Scientist: The target is a HIT domain-containing protein, and the binder is a nanobody.

Target sequence: MVDDCIFCKIIAGDIPSSKVYEDEEILAFLDISQVTPGHTLVVPKKHARNLLEMDETATAQLFARVSKVAKKVEAATQAKGMNIISNMEEVSGQTVFHTHIHIIPRYSDQDELAISFTEHEPNFDQLATLADKIQNS

Starting nanobody: QVQLVESGGGLVQPGGSLRLSCAASGSSFKDLLMGWYRQAPGEQRESVASMYDNGLAFYADSVKGRFTISRDNAKNTVALQMNSLKPEDTAVYYCHAIVLERGRSVDYWGQGTQVTVSS

Where is the site?

Colleague: Mostly on loops, covering target residues 3–6, 9–10, 14–18, 32–33, 90 and 95–97. Numbering runs sequentially along each chain, with no antibody scheme. All structures and binding effects here are computed, not measured.

Scientist: Take residues as the nanobody's unless we say target. In CDR2, Asp53 grazes target Ile32 and Phe58 rests on target Pro16 and Ser17; CDR3's Asp107 forms a salt bridge with target Lys9. How do Asp53Leu, Phe58Gly and Asp107Glu together affect binding?

Colleague: Negatively, by prediction, with no reliable pose. Losing the ring probably costs packing, though any of the replacements could contribute.

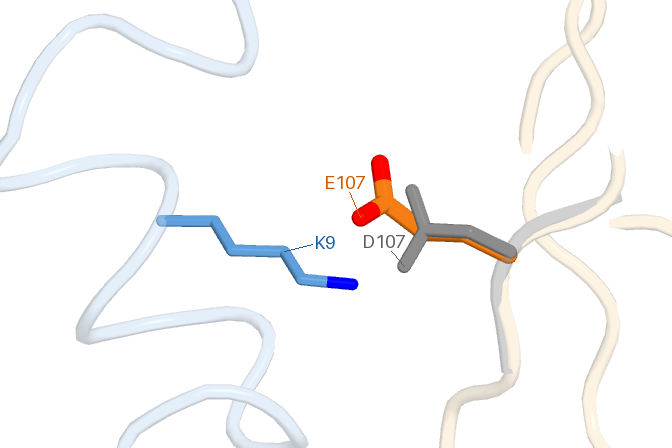
Asp107Glu overlaid on the earlier pose by target Lys9, with the old side chain gray, the new orange and target residues blue. The close-ups each come from a single predicted structure, whose polar contacts are dashed; the text follows the consensus of the predictions, so the two can differ.

Scientist: CDR3's Leu100 touches target Ile6. Leu100Tyr with Phe58Ile and Asp107Glu would impair recognition. True?

Colleague: True, predicted recognition suffers, and the new contacts are uncertain. Branched isoleucine may cover the target's proline less well than a flat ring.

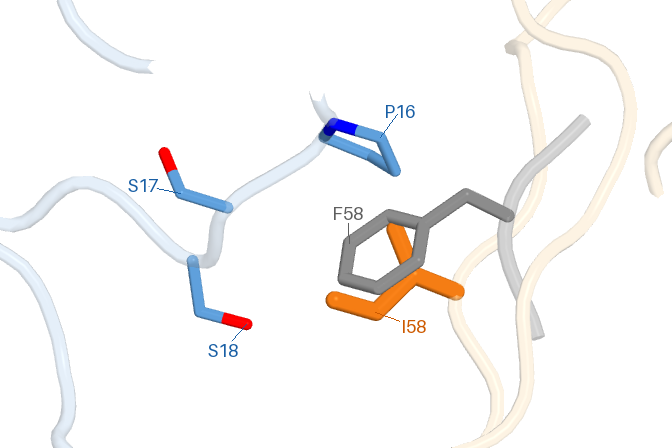
Phe58Ile beside target Pro16, Ser17 and Ser18.

Scientist: In CDR2, Tyr52 hydrogen-bonds to target Pro16's backbone and leans on target Ile32, whose backbone bonds with Asn54. Are Tyr52Asp, Asn54Gln and Asp107Tyr favourable?

Colleague: No, they are modelled as unfavourable, without a dependable pose. They plausibly sacrifice both aromatic packing and the salt bridge.

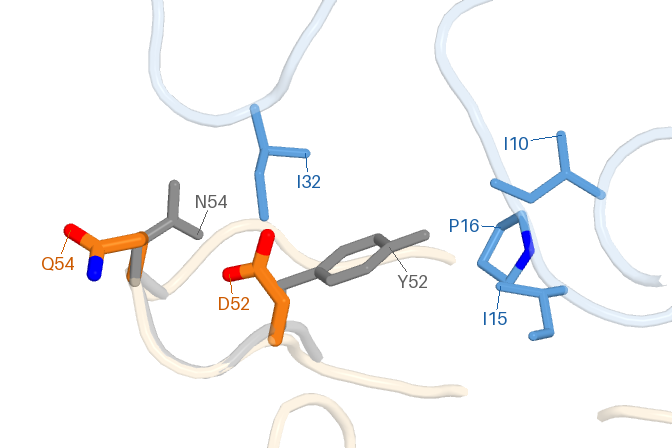
Tyr52Asp and Asn54Gln overlaid on the earlier pose near target Pro16 and Ile32.

Scientist: CDR1's Leu32 and CDR3's Ser105 touch target Ile6, and Ser105 hydrogen-bonds to target Lys9 and target Asp4's backbone. Is the binder improved by Leu32Met, Ser105Asn and Asp107Glu?

Colleague: It appears not; computed binding worsens and placement is unclear. Asparagine may be too large for serine's close hydrogen bonds.

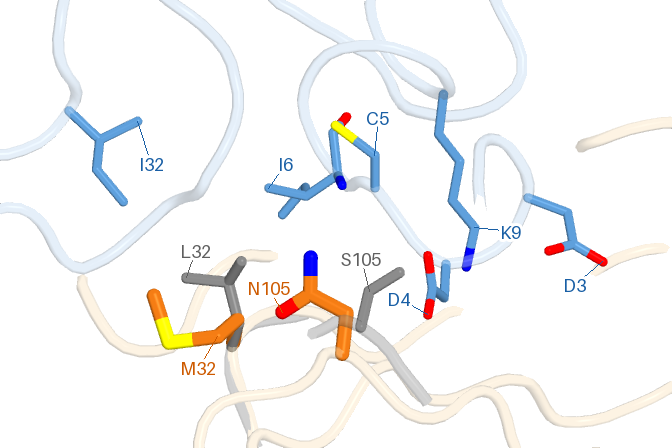
Ser105Asn and Leu32Met overlaid on the earlier pose near target Asp4, Ile6 and Lys9.

Scientist: CDR1's Leu33 lies against target Ile15, while CDR3's Gly103 skims target Thr95, Val96 and Phe97. What is the impact of Leu33Phe, Tyr52Val and Gly103Asn?

Colleague: Negative, the prediction suggests. No clear pose emerges, but valine presumably cannot match tyrosine's reach or hydrogen bond.

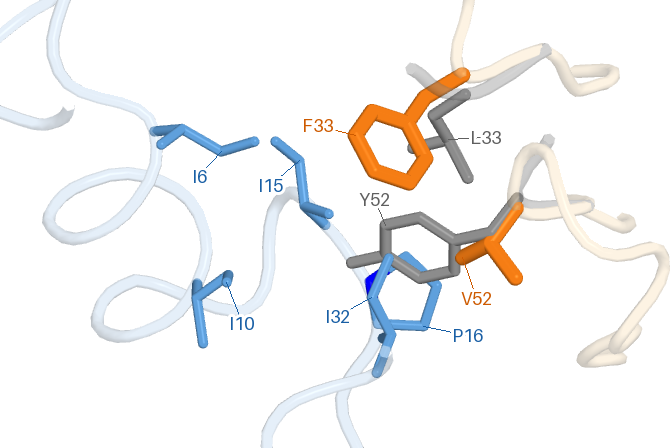
Tyr52Val and Leu33Phe overlaid on the earlier pose near target Ile15, Pro16 and Ile32.

Scientist: Leu32Pro and Gly103Thr, facing target Ile6 and Thr95 respectively, would impair recognition. True?

Colleague: True, as modelled, with contacts unresolved. Proline restricts the backbone and glycine frees it, so either replacement might reshape its loop.

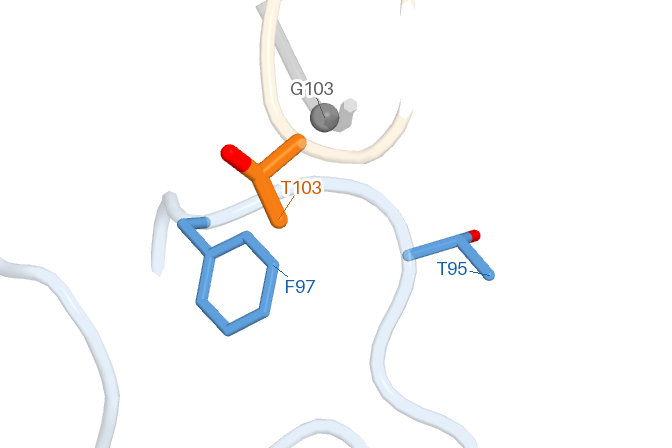
Gly103Thr beside target Thr95 and Phe97.

Scientist: Are Tyr52Ile, Leu100Thr and Asp107Gln favourable, where the old residues meet target Pro16, Ile32, Ile6 and Lys9?

Colleague: No, weaker binding is expected, with no convincing pose. Less hydrophobic surface and a lost charge could both matter.

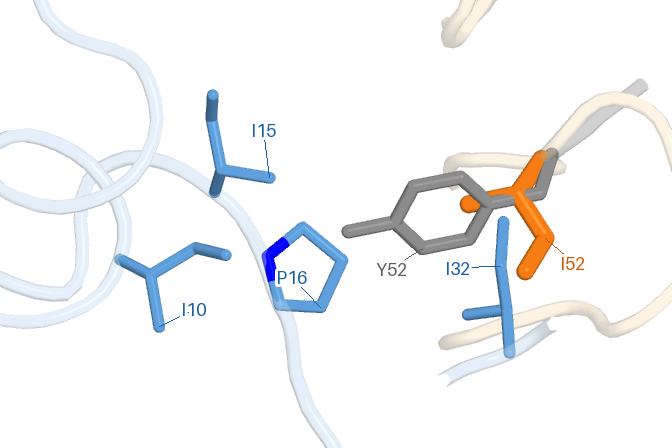
Tyr52Ile overlaid on the earlier pose near target Pro16 and Ile32.

Scientist: Tyr52 and Phe58 both meet target Pro16, and Leu100 meets target Ile6. Do Tyr52Gln, Phe58Lys and Leu100Val improve the binder?

Colleague: Apparently not; predicted binding declines. The geometry is uncertain, but flexible polar chains probably suit this nonpolar patch less than rings.

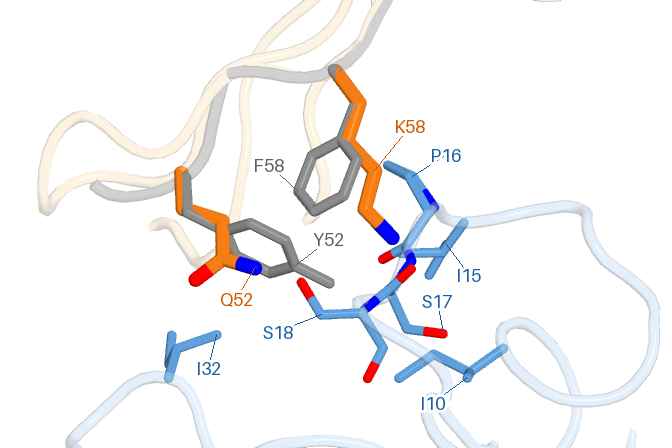
Tyr52Gln and Phe58Lys overlaid on the earlier pose near target Pro16, Ser17 and Ile32.

Scientist: How would you describe the impact of Leu33Val, Asp53Met and Gly103Ser, by target Ile15, Ile32 and Thr95 respectively?

Colleague: Negative, as computed. Shorter valine might fall short of target Ile15, though there are no trustworthy contacts to show it.

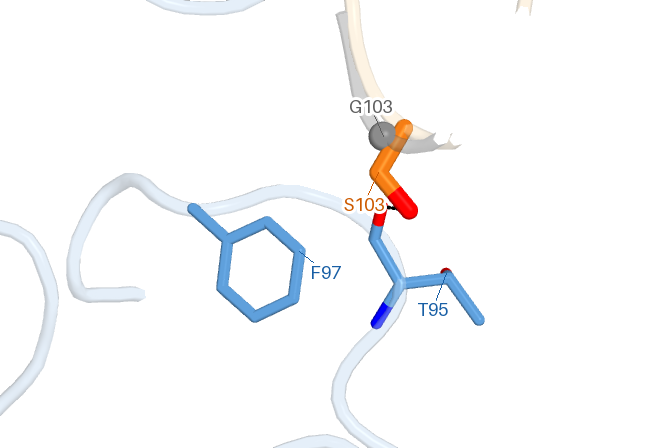
Gly103Ser beside target Thr95 and Phe97.

Scientist: CDR3's Arg104 lies against target Asp4 in a salt bridge. Arg104Asn, with Leu33Met by target Ile15, would impair recognition. True?

Colleague: True in the prediction, which settles on no pose. Neutral asparagine cannot keep the charge pair, a likely cost. The starting nanobody remains the working design.

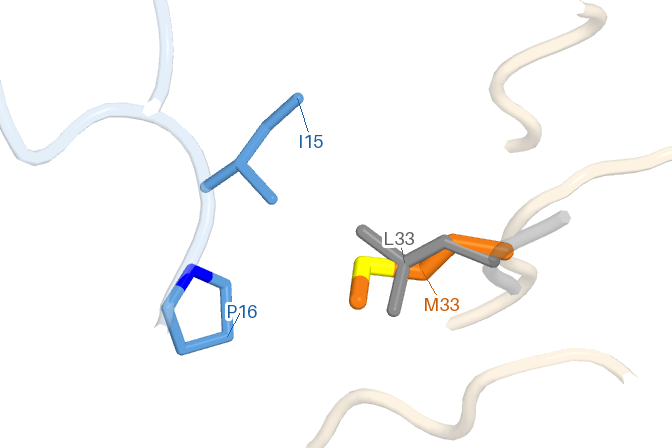
Leu33Met beside target Ile15 and Pro16.

Scientist: CDR2's Ser50 touches target Pro16, as Phe58 does. Are Ser50Thr and Phe58Tyr favourable?

Colleague: Yes, they are predicted to be, and both enter the working design. The packing persists, and Tyr58 adds hydrogen bonds to target Ser18, including its backbone. The hydroxyl plausibly anchors a ring that already fits, although Thr50 may contribute.

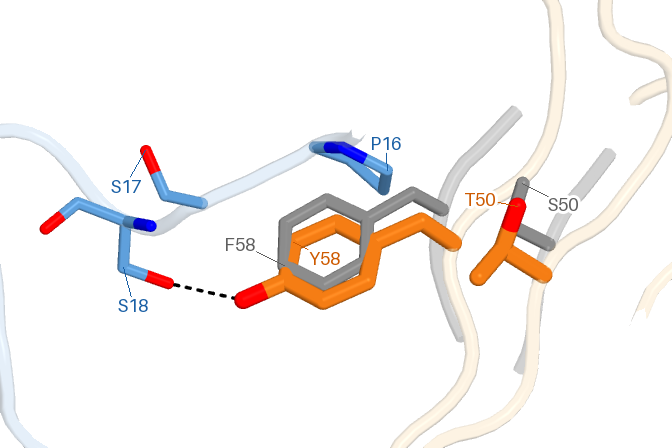
Phe58Tyr and Ser50Thr beside target Pro16, Ser17 and Ser18.

Scientist: Leu32 contacts target Ile6, and Thr50 target Pro16. Is this binder improved by Leu32Phe and Thr50Ser?

Colleague: It appears not; modelled binding is about the same, so the working design stands. Both positions keep their partners. Ile98 and Ser105 lose packing against target Ile6 while Ser105 gains it against target Asp4, so the changes may offset one another.

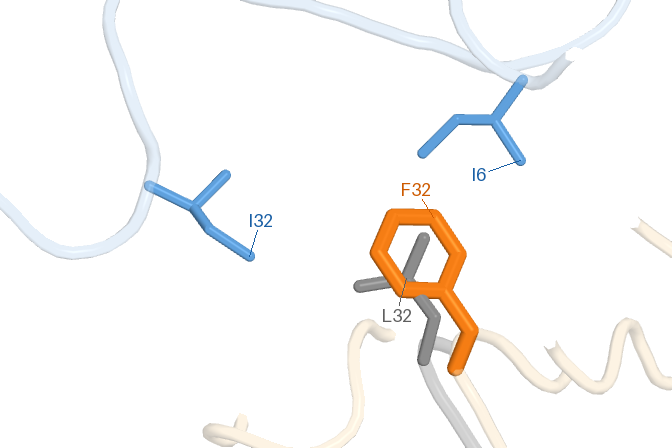
Leu32Phe beside target Ile6 and Ile32.

Scientist: Tyr52 and Asn54 bond to the target's backbone, and Gly103 brushes the loop around target Thr95. What impact do Tyr52Trp, Asn54Lys and Gly103Ser have?

Colleague: A strongly negative one is predicted, with no reliable pose. Tryptophan is bulkier and lacks the hydroxyl, so aromatic character alone may not suffice, but the other replacements could be responsible.

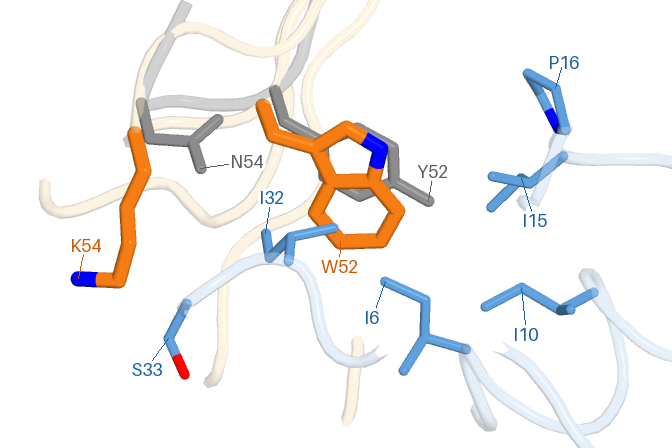
Tyr52Trp and Asn54Lys near target Pro16, Ile32 and Ser33.

Scientist: Asp53 only grazes target Ile32, Asn54 bonds to its backbone, and CDR3's Val99 has no lasting target contact. Asp53Tyr, Asn54Thr and Val99Thr would impair recognition. True?

Colleague: Not true; predicted recognition improves greatly, and all three join the working design. Tyr53 settles against target Ile32, Thr54 gives up the hydrogen bond for a glancing touch, and Thr99 stays off the interface. A ring probably suits that hydrophobic side chain better than a carboxylate, though the credit cannot be divided.

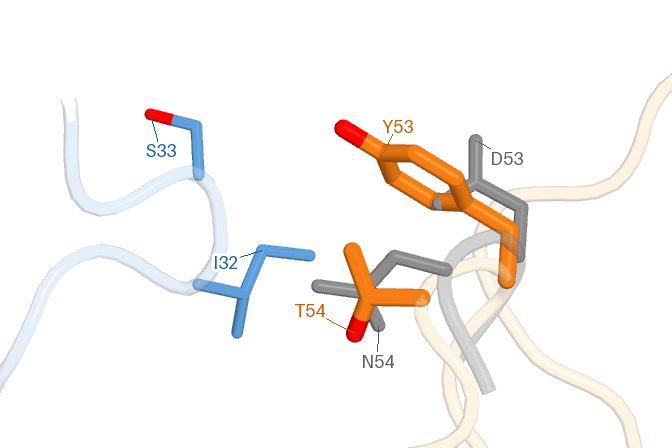
Asp53Tyr and Asn54Thr beside target Ile32 and Ser33.

Scientist: CDR1's Asp31 has no regular partner, Leu32 touches target Ile6, and CDR2's Leu56 skims target Ile32. Are Asp31Pro, Leu32Tyr and Leu56Val favourable?

Colleague: Yes, computed binding improves, and all are carried forward. Tyr32 spans target Ile6 and Ile32, and Ile98 gains contact with target Lys9. Pro31 remains unpartnered and Val56 peripheral. Bridging two isoleucines may explain the gain, or proline may steady CDR1.

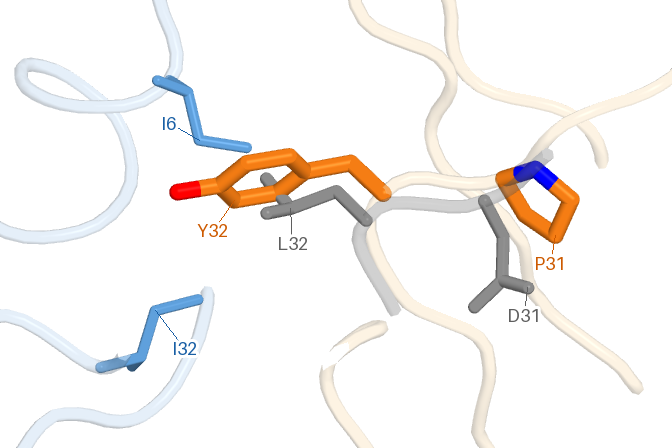
Leu32Tyr and Asp31Pro with target Ile6 and Ile32.

Scientist: Tyr58 engages target Pro16 through Ser18, Leu100 now just brushes target Ile6, Thr95 and Val96, and Arg104 pairs with target Asp4. Do Tyr58Gly, Leu100Ile and Arg104Lys improve the binder?

Colleague: It appears not; predicted binding worsens sharply, leaving no credible pose. Glycine removes both ring and hydroxyl, making it the likeliest cause beside two conservative replacements.

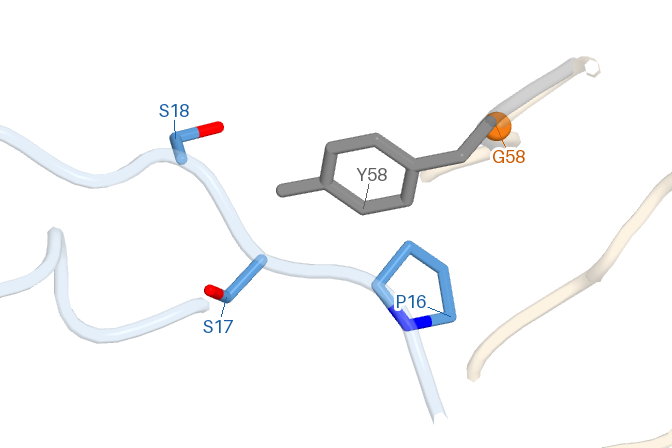
Tyr58Gly overlaid on the earlier pose by target Pro16, Ser17 and Ser18.

Scientist: Tyr32, Tyr52 and now Thr54 all press against target Ile32. How do Tyr32Val, Tyr52Ser and Thr54Tyr affect binding?

Colleague: Very negatively, by prediction, and placement is uncertain. Removing two rings probably uncovers the target's isoleucines, and a ring at 54 may not fit.

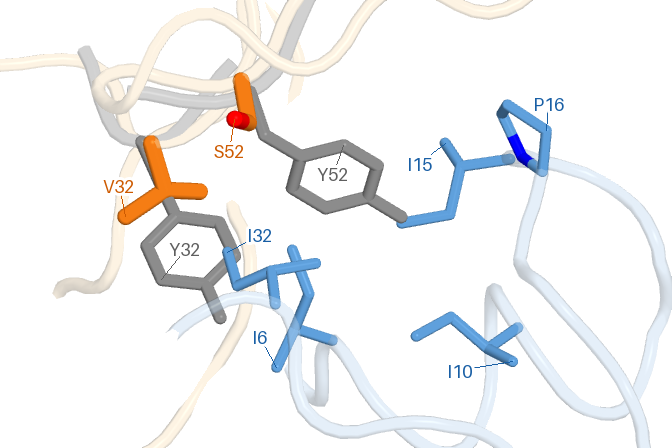
Tyr32Val and Tyr52Ser overlaid on the earlier pose near target Ile6, Pro16 and Ile32.

Scientist: Which design is best overall?

Colleague: The one carrying Asp31Pro, Leu32Tyr, Ser50Thr, Asp53Tyr, Asn54Thr, Leu56Val, Phe58Tyr and Val99Thr. It is predicted to bind far better than the start, with moderate confidence in its interface.

Its sequence: QVQLVESGGGLVQPGGSLRLSCAASGSSFKPYLMGWYRQAPGEQRESVATMYYTGVAYYADSVKGRFTISRDNAKNTVALQMNSLKPEDTAVYYCHAITLERGRSVDYWGQGTQVTVSS

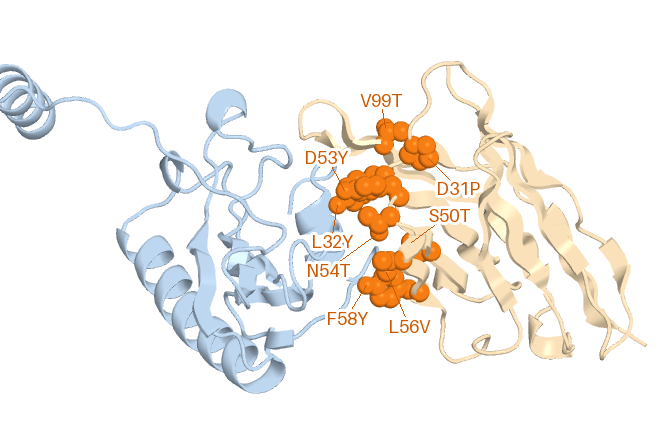
The final complex, with the target pale blue, the binder pale orange and side chains that differ from the start as orange spheres.

Scientist: What does this target want from a binder?

Colleague: The predictions favour tyrosines over its hydrophobic patch: at 32 across target Ile6 and Ile32, at 53 against target Ile32, and at 52 and 58, where packing comes with hydrogen bonds to target Pro16 and Ser18 respectively. They keep Leu33 and Ile98 on target Ile15, threonine or serine at 50, and framework Tyr37 bonded to target Asp14's backbone.

In CDR3, they favour retaining Arg104 opposite target Asp4 and Asp107 opposite target Lys9, with small Gly103 and Ser105 making backbone hydrogen bonds to target Thr95 and Asp4. They argue against removing the ring at 58 or replacing Leu33, Tyr52, Leu100, Gly103 or those charged residues, although each warning rests on designs with several replacements at once.